The target is diadenosine tetraphosphate (Ap4A) hydrolase from Alphaproteobacteria.

Target sequence: MENNNCIFCNKEKLNIIYEDDIFYVIRDAYPVTTDHTLIILNEHNKTYFDLRDKDIIQLNNIIKFQKDSLIGKDNSITGFNIGINQGETAGQTVMHLHIHLIPRRKGDIDDPRGGVRGVIPSKQKY

Starting binder, an 80-residue minibinder: NDLEEVRRAIEELMKNADKYRGAKAVKKFLEELKDKVDKAESLEELEKEYEKIMASGKPTDQQEIVLGFLLALIRKLRAR

Predicted structure:
């Protein structure tokens, strides 16, 4: 079900770089790092936990293609954070499934150890 | 051979060009990249040509995606 108030349902206003029958891809308008990429489900009402096996396979193919494309464009990219905020308590603000692919480069922060543990900032280091 | 593997990857990208916004421009760009495969004597030469195109700033966002993928492929092939 589309929602006209949802920014990810209003595709005509987005710079879509890739699209298939399940997902589409944009660069995040508010990037955490240069080339921060969003893989967005076409359907508004499905969550990550509603995805079928074939949807997960297609998502994996898109992530790997985008990873190769980004490294090919910018070989200073040597790592990625891949993540999903599912639900308000995990910090989801646009209630339409989107997967973050965040390129990482040496020196983009002083001490990146812990990675995604930083969703609880006091727990990132251990 | 390794150049033929790049050529096949370009052809596969061309089959799926309608998945990119501006599909006609992406197809034309891929044809130009394929022509460079036909003229290259080595993967090293091809990589340098593709790097020049990327560095030029002329490719659109969609063209950068396919060129980036091909550069990553070329570098993987050279490393094996």
């Amino acid at each position: 079900m589309e929602n006209n108030n949802c920014i990810f349902c209003n595709k005509e206003k987005l710079n879509i770089i890739y699209e298939d029958d399940i997902f589409y891809v944009i660069r995040d308008a508010y990037p955490v790092t240069t080339d921060h990429t969003l893989i967005i489900l076409n359907e508004h009402n499905k969550t990550y936990f509603d995805l079928r096996d074939k949807d997960i396979i297609q998502l994996n193919n898109i992530i790997k293609f985008q990873k190769d494309s980004l490294i090919g464009k910018d070989n200073s990219i040597t790592g990625f954070n891949i993540g999903i905020n599912q639900g308000e308590t995990a910090g989801q603000t646009v209630m339409h499934l989107h997967i973050h692919l965040i390129p990482r480069r040496k020196g983009d922060i002083d001490d990146p150890r812990g990675g995604v543990r930083g969703v609880i900032p006091s727990k990132q280091k251990y | 051979n390794d150049l033929e593997e790049v050529r096949r990857a370009i052809e596969e990208l061309m089959k799926n060009a309608d998945k990119y916004r501006g599909a006609k421009a992406v197809k034309k760009f891929l044809e130009e990249l394929k022509d460079k495969v036909d003229k290259a004597e080595s993967l090293e030469e091809l990589e340098k040509e593709y790097e020049k195109i990327m560095a030029s700033g002329k490719p659109t966002d969609q063209q950068e995606i396919v060129l980036g993928f091909l550069l990553a492929l070329i570098r993987k092939l050279r490393a094996r």

All structures and changes in binding described here are computational predictions, not experimental observations.

## Round 1: A72S

A72S, in the binder's fourth helix, is predicted to improve binding over the starting design. Ala72 only packs against target Asp68. Serine keeps that contact and adds a hydroxyl that hydrogen-bonds to the backbone of target Asp68 and Gly72, a plausible source of the gain. Nearby, binder Lys76 forms a salt bridge with Asp68, though it also comes close to the like-charged target Lys67. This design becomes the reference, the best so far, on which further substitutions are made and judged.

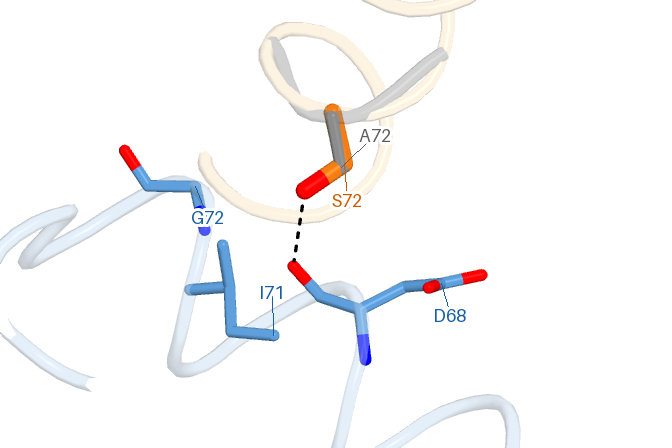
A72S, with the old side chain in gray, the new one in orange and target Asp68, Ile71 and Gly72 in blue. The close-ups each come from a single predicted structure, whose polar contacts are dashed; the discussion ignores those that don't recur across predictions.

## Round 2: Q62P+F69Y

With Q62P+F69Y, predicted affinity is higher. Binder Gln62 hydrogen-bonds to the backbone of target Ile16 and packs against Ile17. Proline loses the bond and only grazes Ile17, but neighboring binder Asp61 now packs there. Tyr69 lies against target Phe65 and Asp68, just as phenylalanine did.

The contacts offer no clear explanation. Proline may suit this spot near the start of helix 4, but the round cannot separate the two substitutions. Both enter the reference.

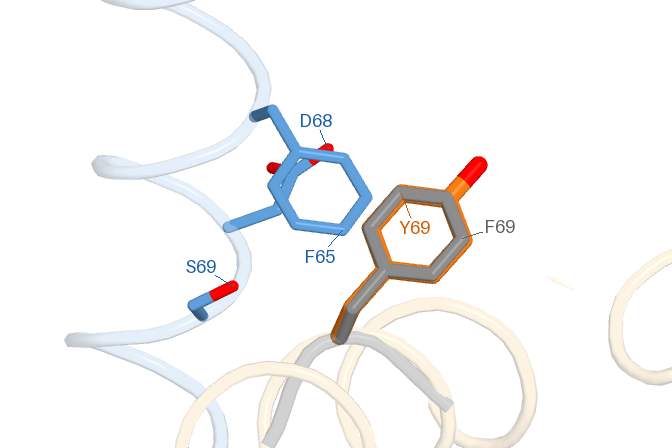
F69Y beside target Phe65, Asp68 and Ser69.

## Round 3: K19E

K19E, in helix 1, is expected to reduce affinity sharply. Binder Lys19 packs against target Tyr18 and Asp20, and its backbone hydrogen-bonds to that of target Glu19. Glutamate keeps the backbone bond and the Tyr18 packing, and even adds a hydrogen bond to Tyr18, but loses touch with Asp20. The likely problem is a negative charge placed beside acidic target residues. Lys19 stays.

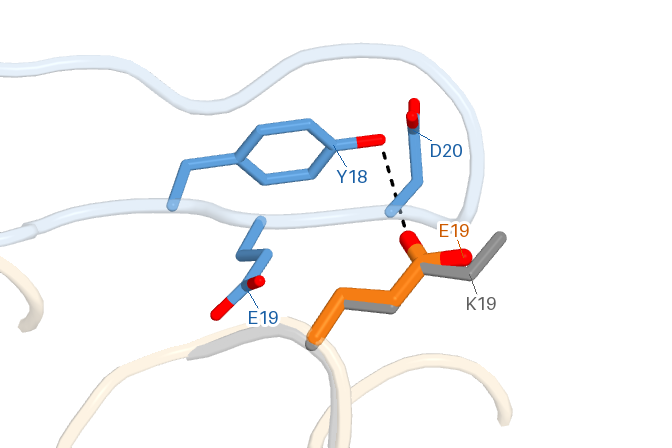
K19E with target Tyr18, Glu19 and Asp20.

## Round 4: L13V+K76L

L13V+K76L is predicted to be neutral. In helix 1, the smaller Val13 still reaches target Phe65, as leucine did. Leu76 makes no stable contact with the target, giving up both the salt bridge to Asp68 and the unfavorable approach to Lys67, changes that may offset each other. Neither substitution is kept.

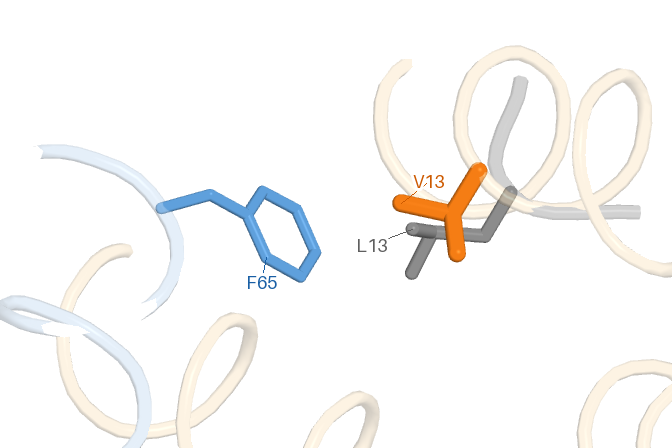
L13V next to target Phe65.

## Round 5: R21Q

R21Q leaves predicted affinity about where it was. In the reference, Arg21 reaches from a binder loop to hydrogen-bond with target Asn15 and the backbone of Leu14 and Ile16, while packing against Asn15 and Ile16. Glutamine retains only the bond to Asn15. The arginine's wider network apparently adds little, perhaps because polar groups at the surface can bond with water instead. The reference keeps Arg21.

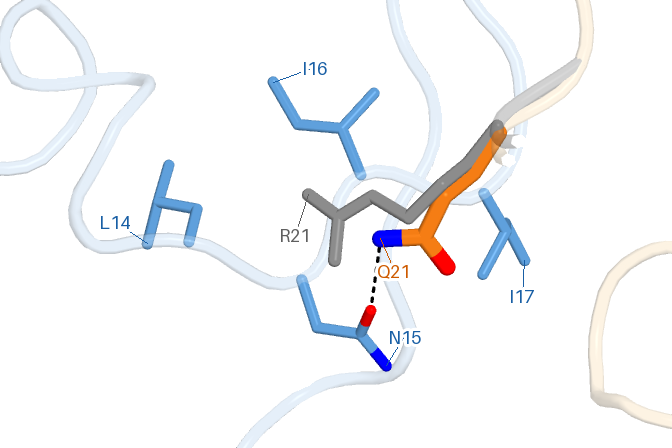
R21Q alongside target Leu14, Asn15, Ile16 and Ile17.

## Round 6: K76N

The modelled interface is no better or worse with K76N. The short, uncharged asparagine has no lasting contact with the target, so the attraction to Asp68 and the repulsion from Lys67 vanish together. Made alone, this substitution suggests that the salt bridge is worth little on balance. It is not carried forward.

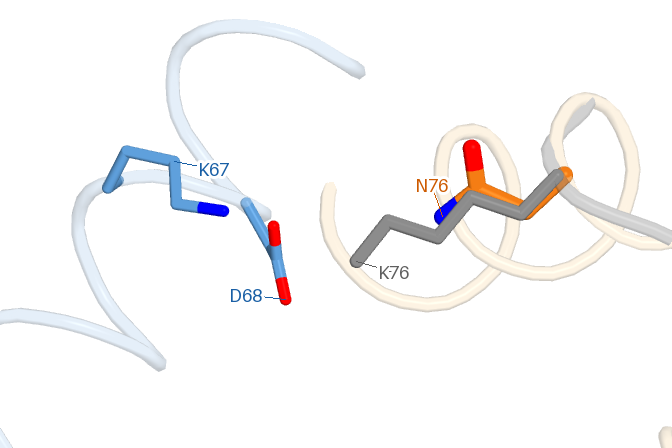
K76N near target Lys67 and Asp68.

## Round 7: K19Y+G68L

K19Y+G68L is predicted to be strongly deleterious. The variant has no reliably modelled binding pose, so its contacts cannot be interpreted. In the reference, Lys19 sits against target Tyr18 and Asp20, while binder Gly68, in helix 4, lightly brushes target Asp68, Ser69, Gly72 and Lys73.

Leucine may not fit where glycine lets the helices approach closely, and tyrosine removes a positive charge from an acidic neighborhood. Either or both could be responsible, and neither is kept.

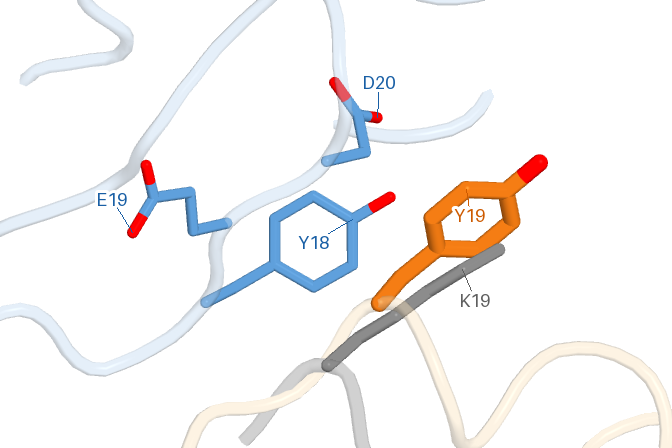
K19Y with target Tyr18, Glu19 and Asp20.

## Round 8: D61E+Y69F

No real change in affinity is expected from D61E+Y69F. Though longer than aspartate, binder Glu61 still hydrogen-bonds to target Asn15 and packs against Ile17. Phe69 meets target Phe65 and Asp68 just as tyrosine does. These conservative substitutions preserve the contacts, which fits the outcome, and the reference is unchanged.

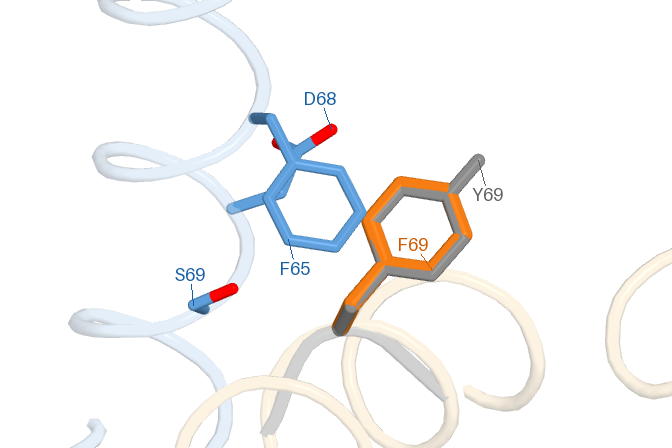
Y69F beside target Phe65, Asp68 and Ser69.

## Round 9: I65V

The modelled interface improves with I65V. Like isoleucine, binder Val65 packs against target Ile17 and Phe65 and hydrogen-bonds through its backbone to Ser69. The differences appear elsewhere: binder Arg21 gains a backbone-to-backbone hydrogen bond with target Ile17, and binder Tyr69 now also packs against Ser69.

Trimming a methyl group from the middle of this hydrophobic patch may let the binder settle more snugly around it. Val65 joins the reference.

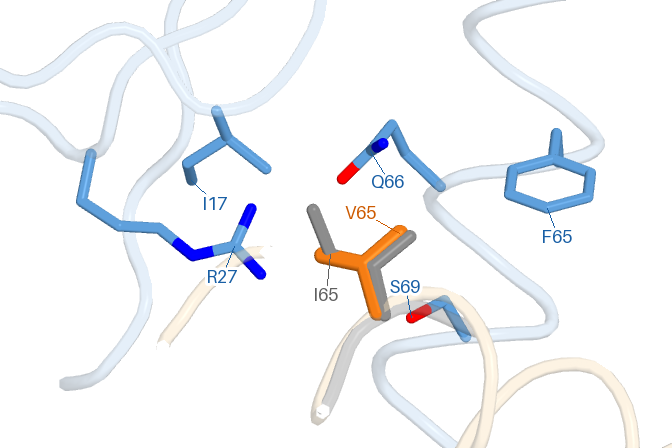
I65V among target Ile17, Arg27, Phe65, Gln66 and Ser69.

## Round 10: K19E

K19E, now made alongside Val65, is predicted to impair binding. As in round 3, glutamate keeps the backbone bond to target Glu19, packs against and hydrogen-bonds to Tyr18, and loses the lysine's contact with Asp20. The penalty is less severe this time, but its recurrence supports the idea that this acidic stretch disfavors another negative charge. Lys19 is retained.

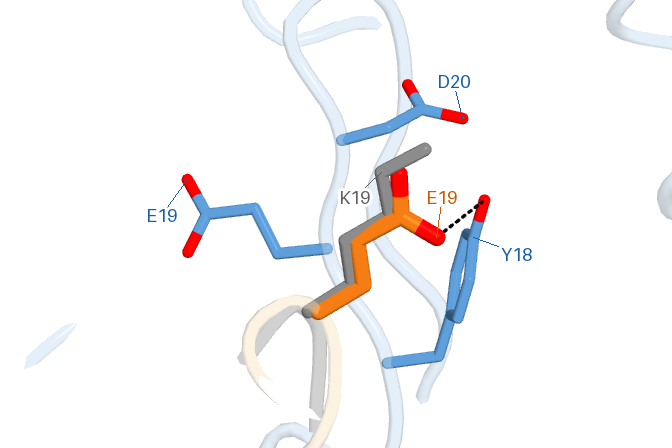
K19E against target Tyr18, Glu19 and Asp20.

## Round 11: D61N+K76N

Predicted affinity holds steady with D61N+K76N. Binder Asn61 still packs against target Ile17 but loses the aspartate's hydrogen bond to Asn15. Asn76 again loses contact with the target, while binder Glu64 adds packing against target Lys73. Since K76N alone was neutral earlier, the charge and hydrogen bond at position 61 look dispensable too. The pair is not adopted.

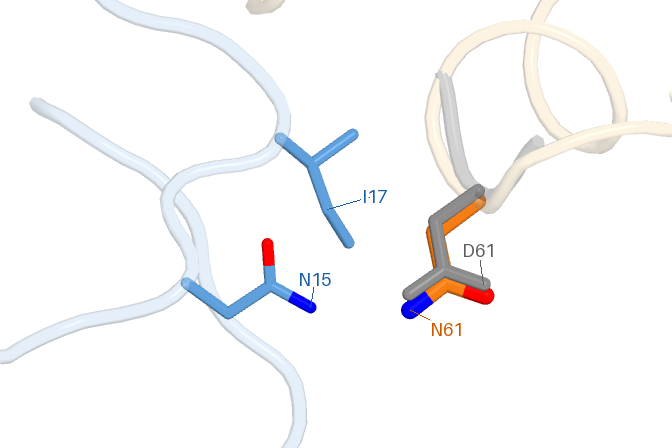
D61N with target Asn15 and Ile17.

## Round 12: S72R

S72R is expected neither to enhance nor to reduce affinity appreciably. Arginine gives up the serine's hydrogen bonds to the backbone of target Asp68 and Gly72. In exchange it forms a salt bridge with Asp68 and packs against Ile71 as well as Asp68. It also approaches the positive Lys67, and binder Arg21 loses its packing on target Ile16.

Gains and losses seem to balance. Both residues offer Asp68 a polar partner, which the original alanine could not. Ser72 remains.

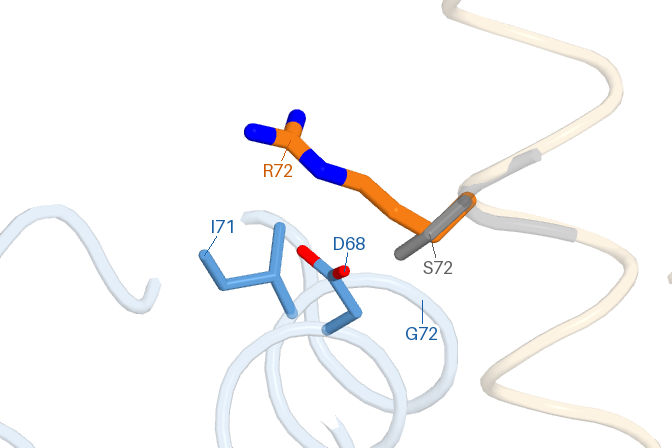
S72R beside target Asp68, Ile71 and Gly72.

## Round 13: L71M

L71M makes little difference to predicted binding. Leucine and methionine at this helix 4 position both rest against target Gly72. Glycine exposes a fairly flat stretch of backbone, which either nonpolar side chain can presumably cover. The reference keeps Leu71.

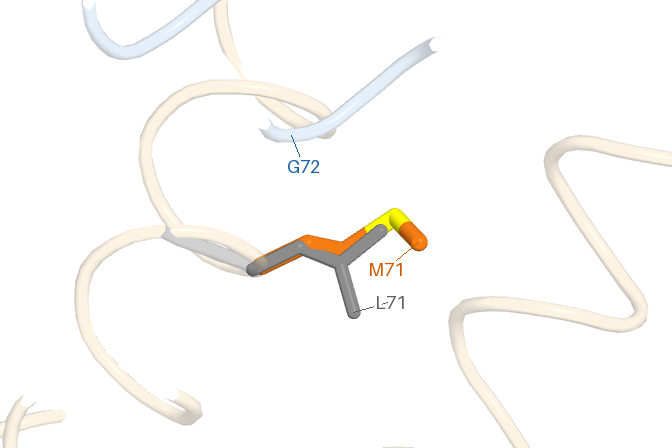
L71M next to target Gly72.

## Round 14: E64L+G68H

With E64L+G68H, the modelled interface deteriorates severely. Binder Leu64 loses the glutamate's salt bridge to target Lys73 and finds no stable replacement. His68 packs against target Ser69, Gly72 and Lys73, which glycine only skimmed. Farther away, binder Lys19 loses its Tyr18 packing and its backbone bond to target Glu19, while binder Arg21 loses its Ile16 packing and gains a salt bridge to Glu19.

Such distant changes suggest that the histidine wedges the binder out of position. That would fit round 7, although the lost salt bridge could also be to blame. Both substitutions are dropped.

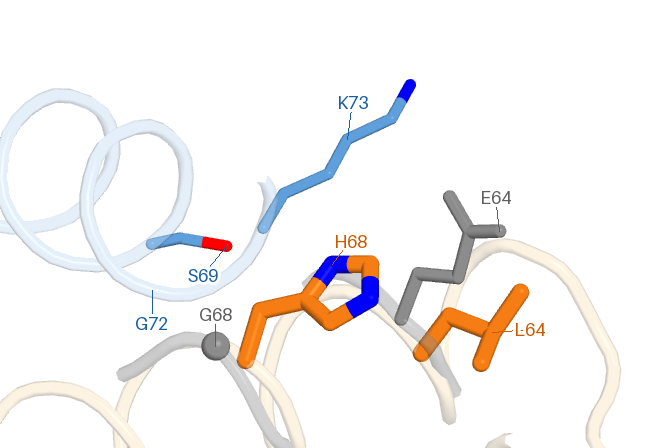
E64L+G68H with target Ser69, Gly72 and Lys73.

## Round 15: K76E

K76E is predicted to be neutral despite reversing the charge. Glutamate might be imagined to pair with target Lys67, but it settles on no target residue, and the lysine's salt bridge to Asp68 is gone. Binder Arg21 also loses its packing on target Ile16. Position 76 appears peripheral enough to tolerate either charge, and Lys76 stays.

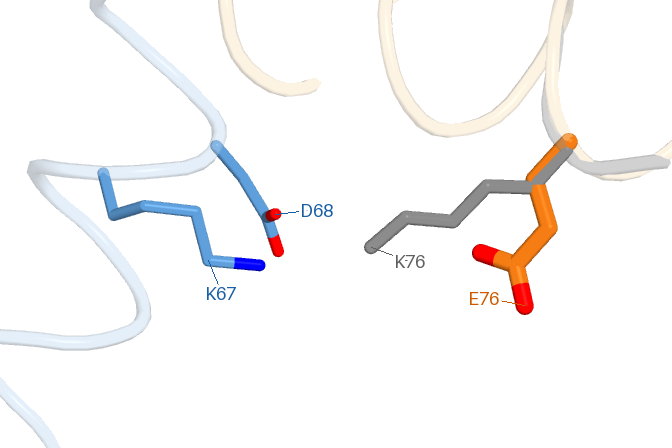
K76E near target Lys67 and Asp68.

## Round 16: Y69F

Y69F on its own leaves predicted affinity essentially unchanged. Both rings pack against target Phe65, Asp68 and Ser69, so the hydroxyl seems unnecessary. In hindsight, this points to Q62P as the likelier source of the gain in round 2, although that substitution was not tested alone. The reference keeps Tyr69.

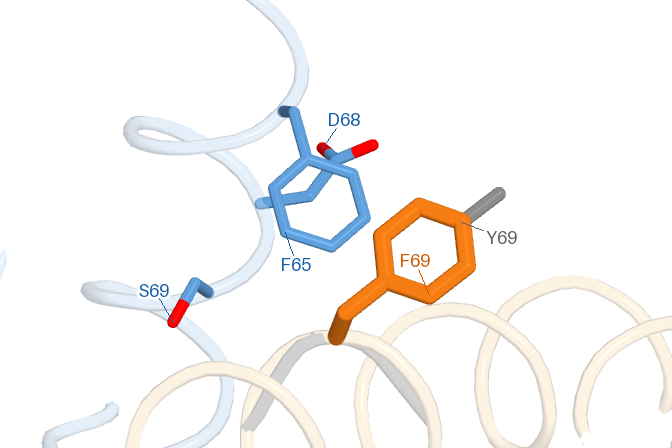
Y69F against target Phe65, Asp68 and Ser69.

## Round 17: K76L

With K76L alone, the modelled interface neither improves nor deteriorates. Like asparagine and glutamate, leucine makes no persistent target contact, shedding the lysine's interactions with both Asp68 and Lys67. Nonpolar, polar and charged residues all fare alike here, and the substitution is not kept.

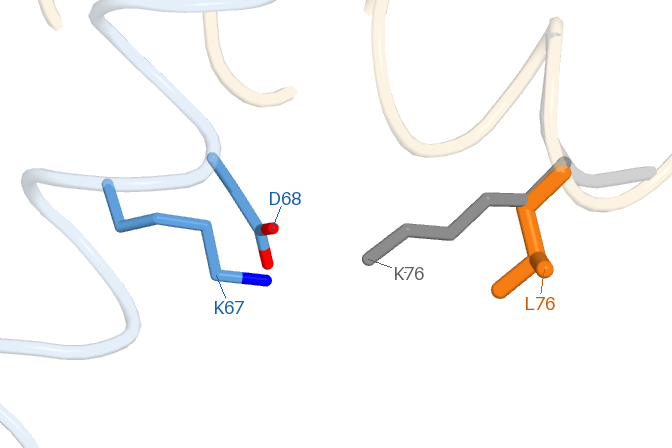
K76L near target Lys67 and Asp68.

## The final design

The best design overall is the reference established in round 9, carrying Q62P+I65V+F69Y+A72S. It is predicted to bind far better than the starting design, and its interface is modelled with confidence.

Final binder: NDLEEVRRAIEELMKNADKYRGAKAVKKFLEELKDKVDKAESLEELEKEYEKIMASGKPTDPQEVVLGYLLSLIRKLRAR

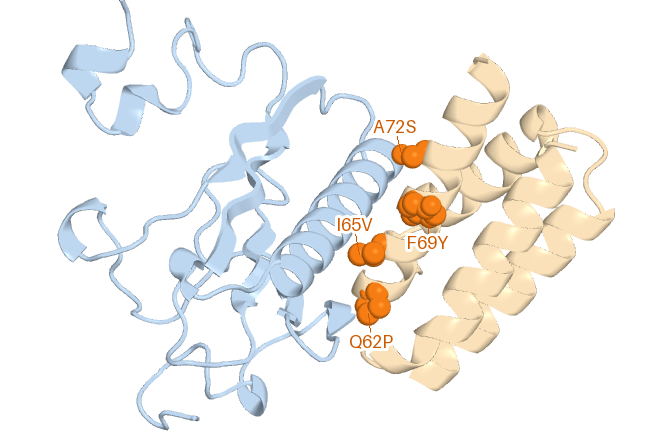
The whole final complex, with the target in pale blue, the binder in pale orange and the side chains that differ from the start as orange spheres.

## What this target wants

The predictions favor a binder whose fourth helix fits closely over the hydrophobic patch formed by target Ile17 and Phe65. Valine suits binder position 65 better than isoleucine, either tyrosine or phenylalanine serves at 69, and Leu13 adds packing from helix 1. Proline at 62 is probably helpful. At 72, the predictions prefer a polar partner for target Asp68, with serine ahead of alanine and arginine about equal to serine.

On the other side of the patch, they favor lysine at binder position 19, beside target Tyr18, Glu19 and Asp20. Glutamate there is the clearest thing to avoid. It also looks safest to keep binder Gly68 small and to preserve the salt bridge from Glu64 to target Lys73. Both variants with a bulky residue at 68 are predicted to bind much worse, though each carries a second substitution.

Binder positions 21, 61 and 71 tolerate the replacements tried, and 76 is especially forgiving. Overall, the predictions reward a snug fit and compatible charge more than additional contacts.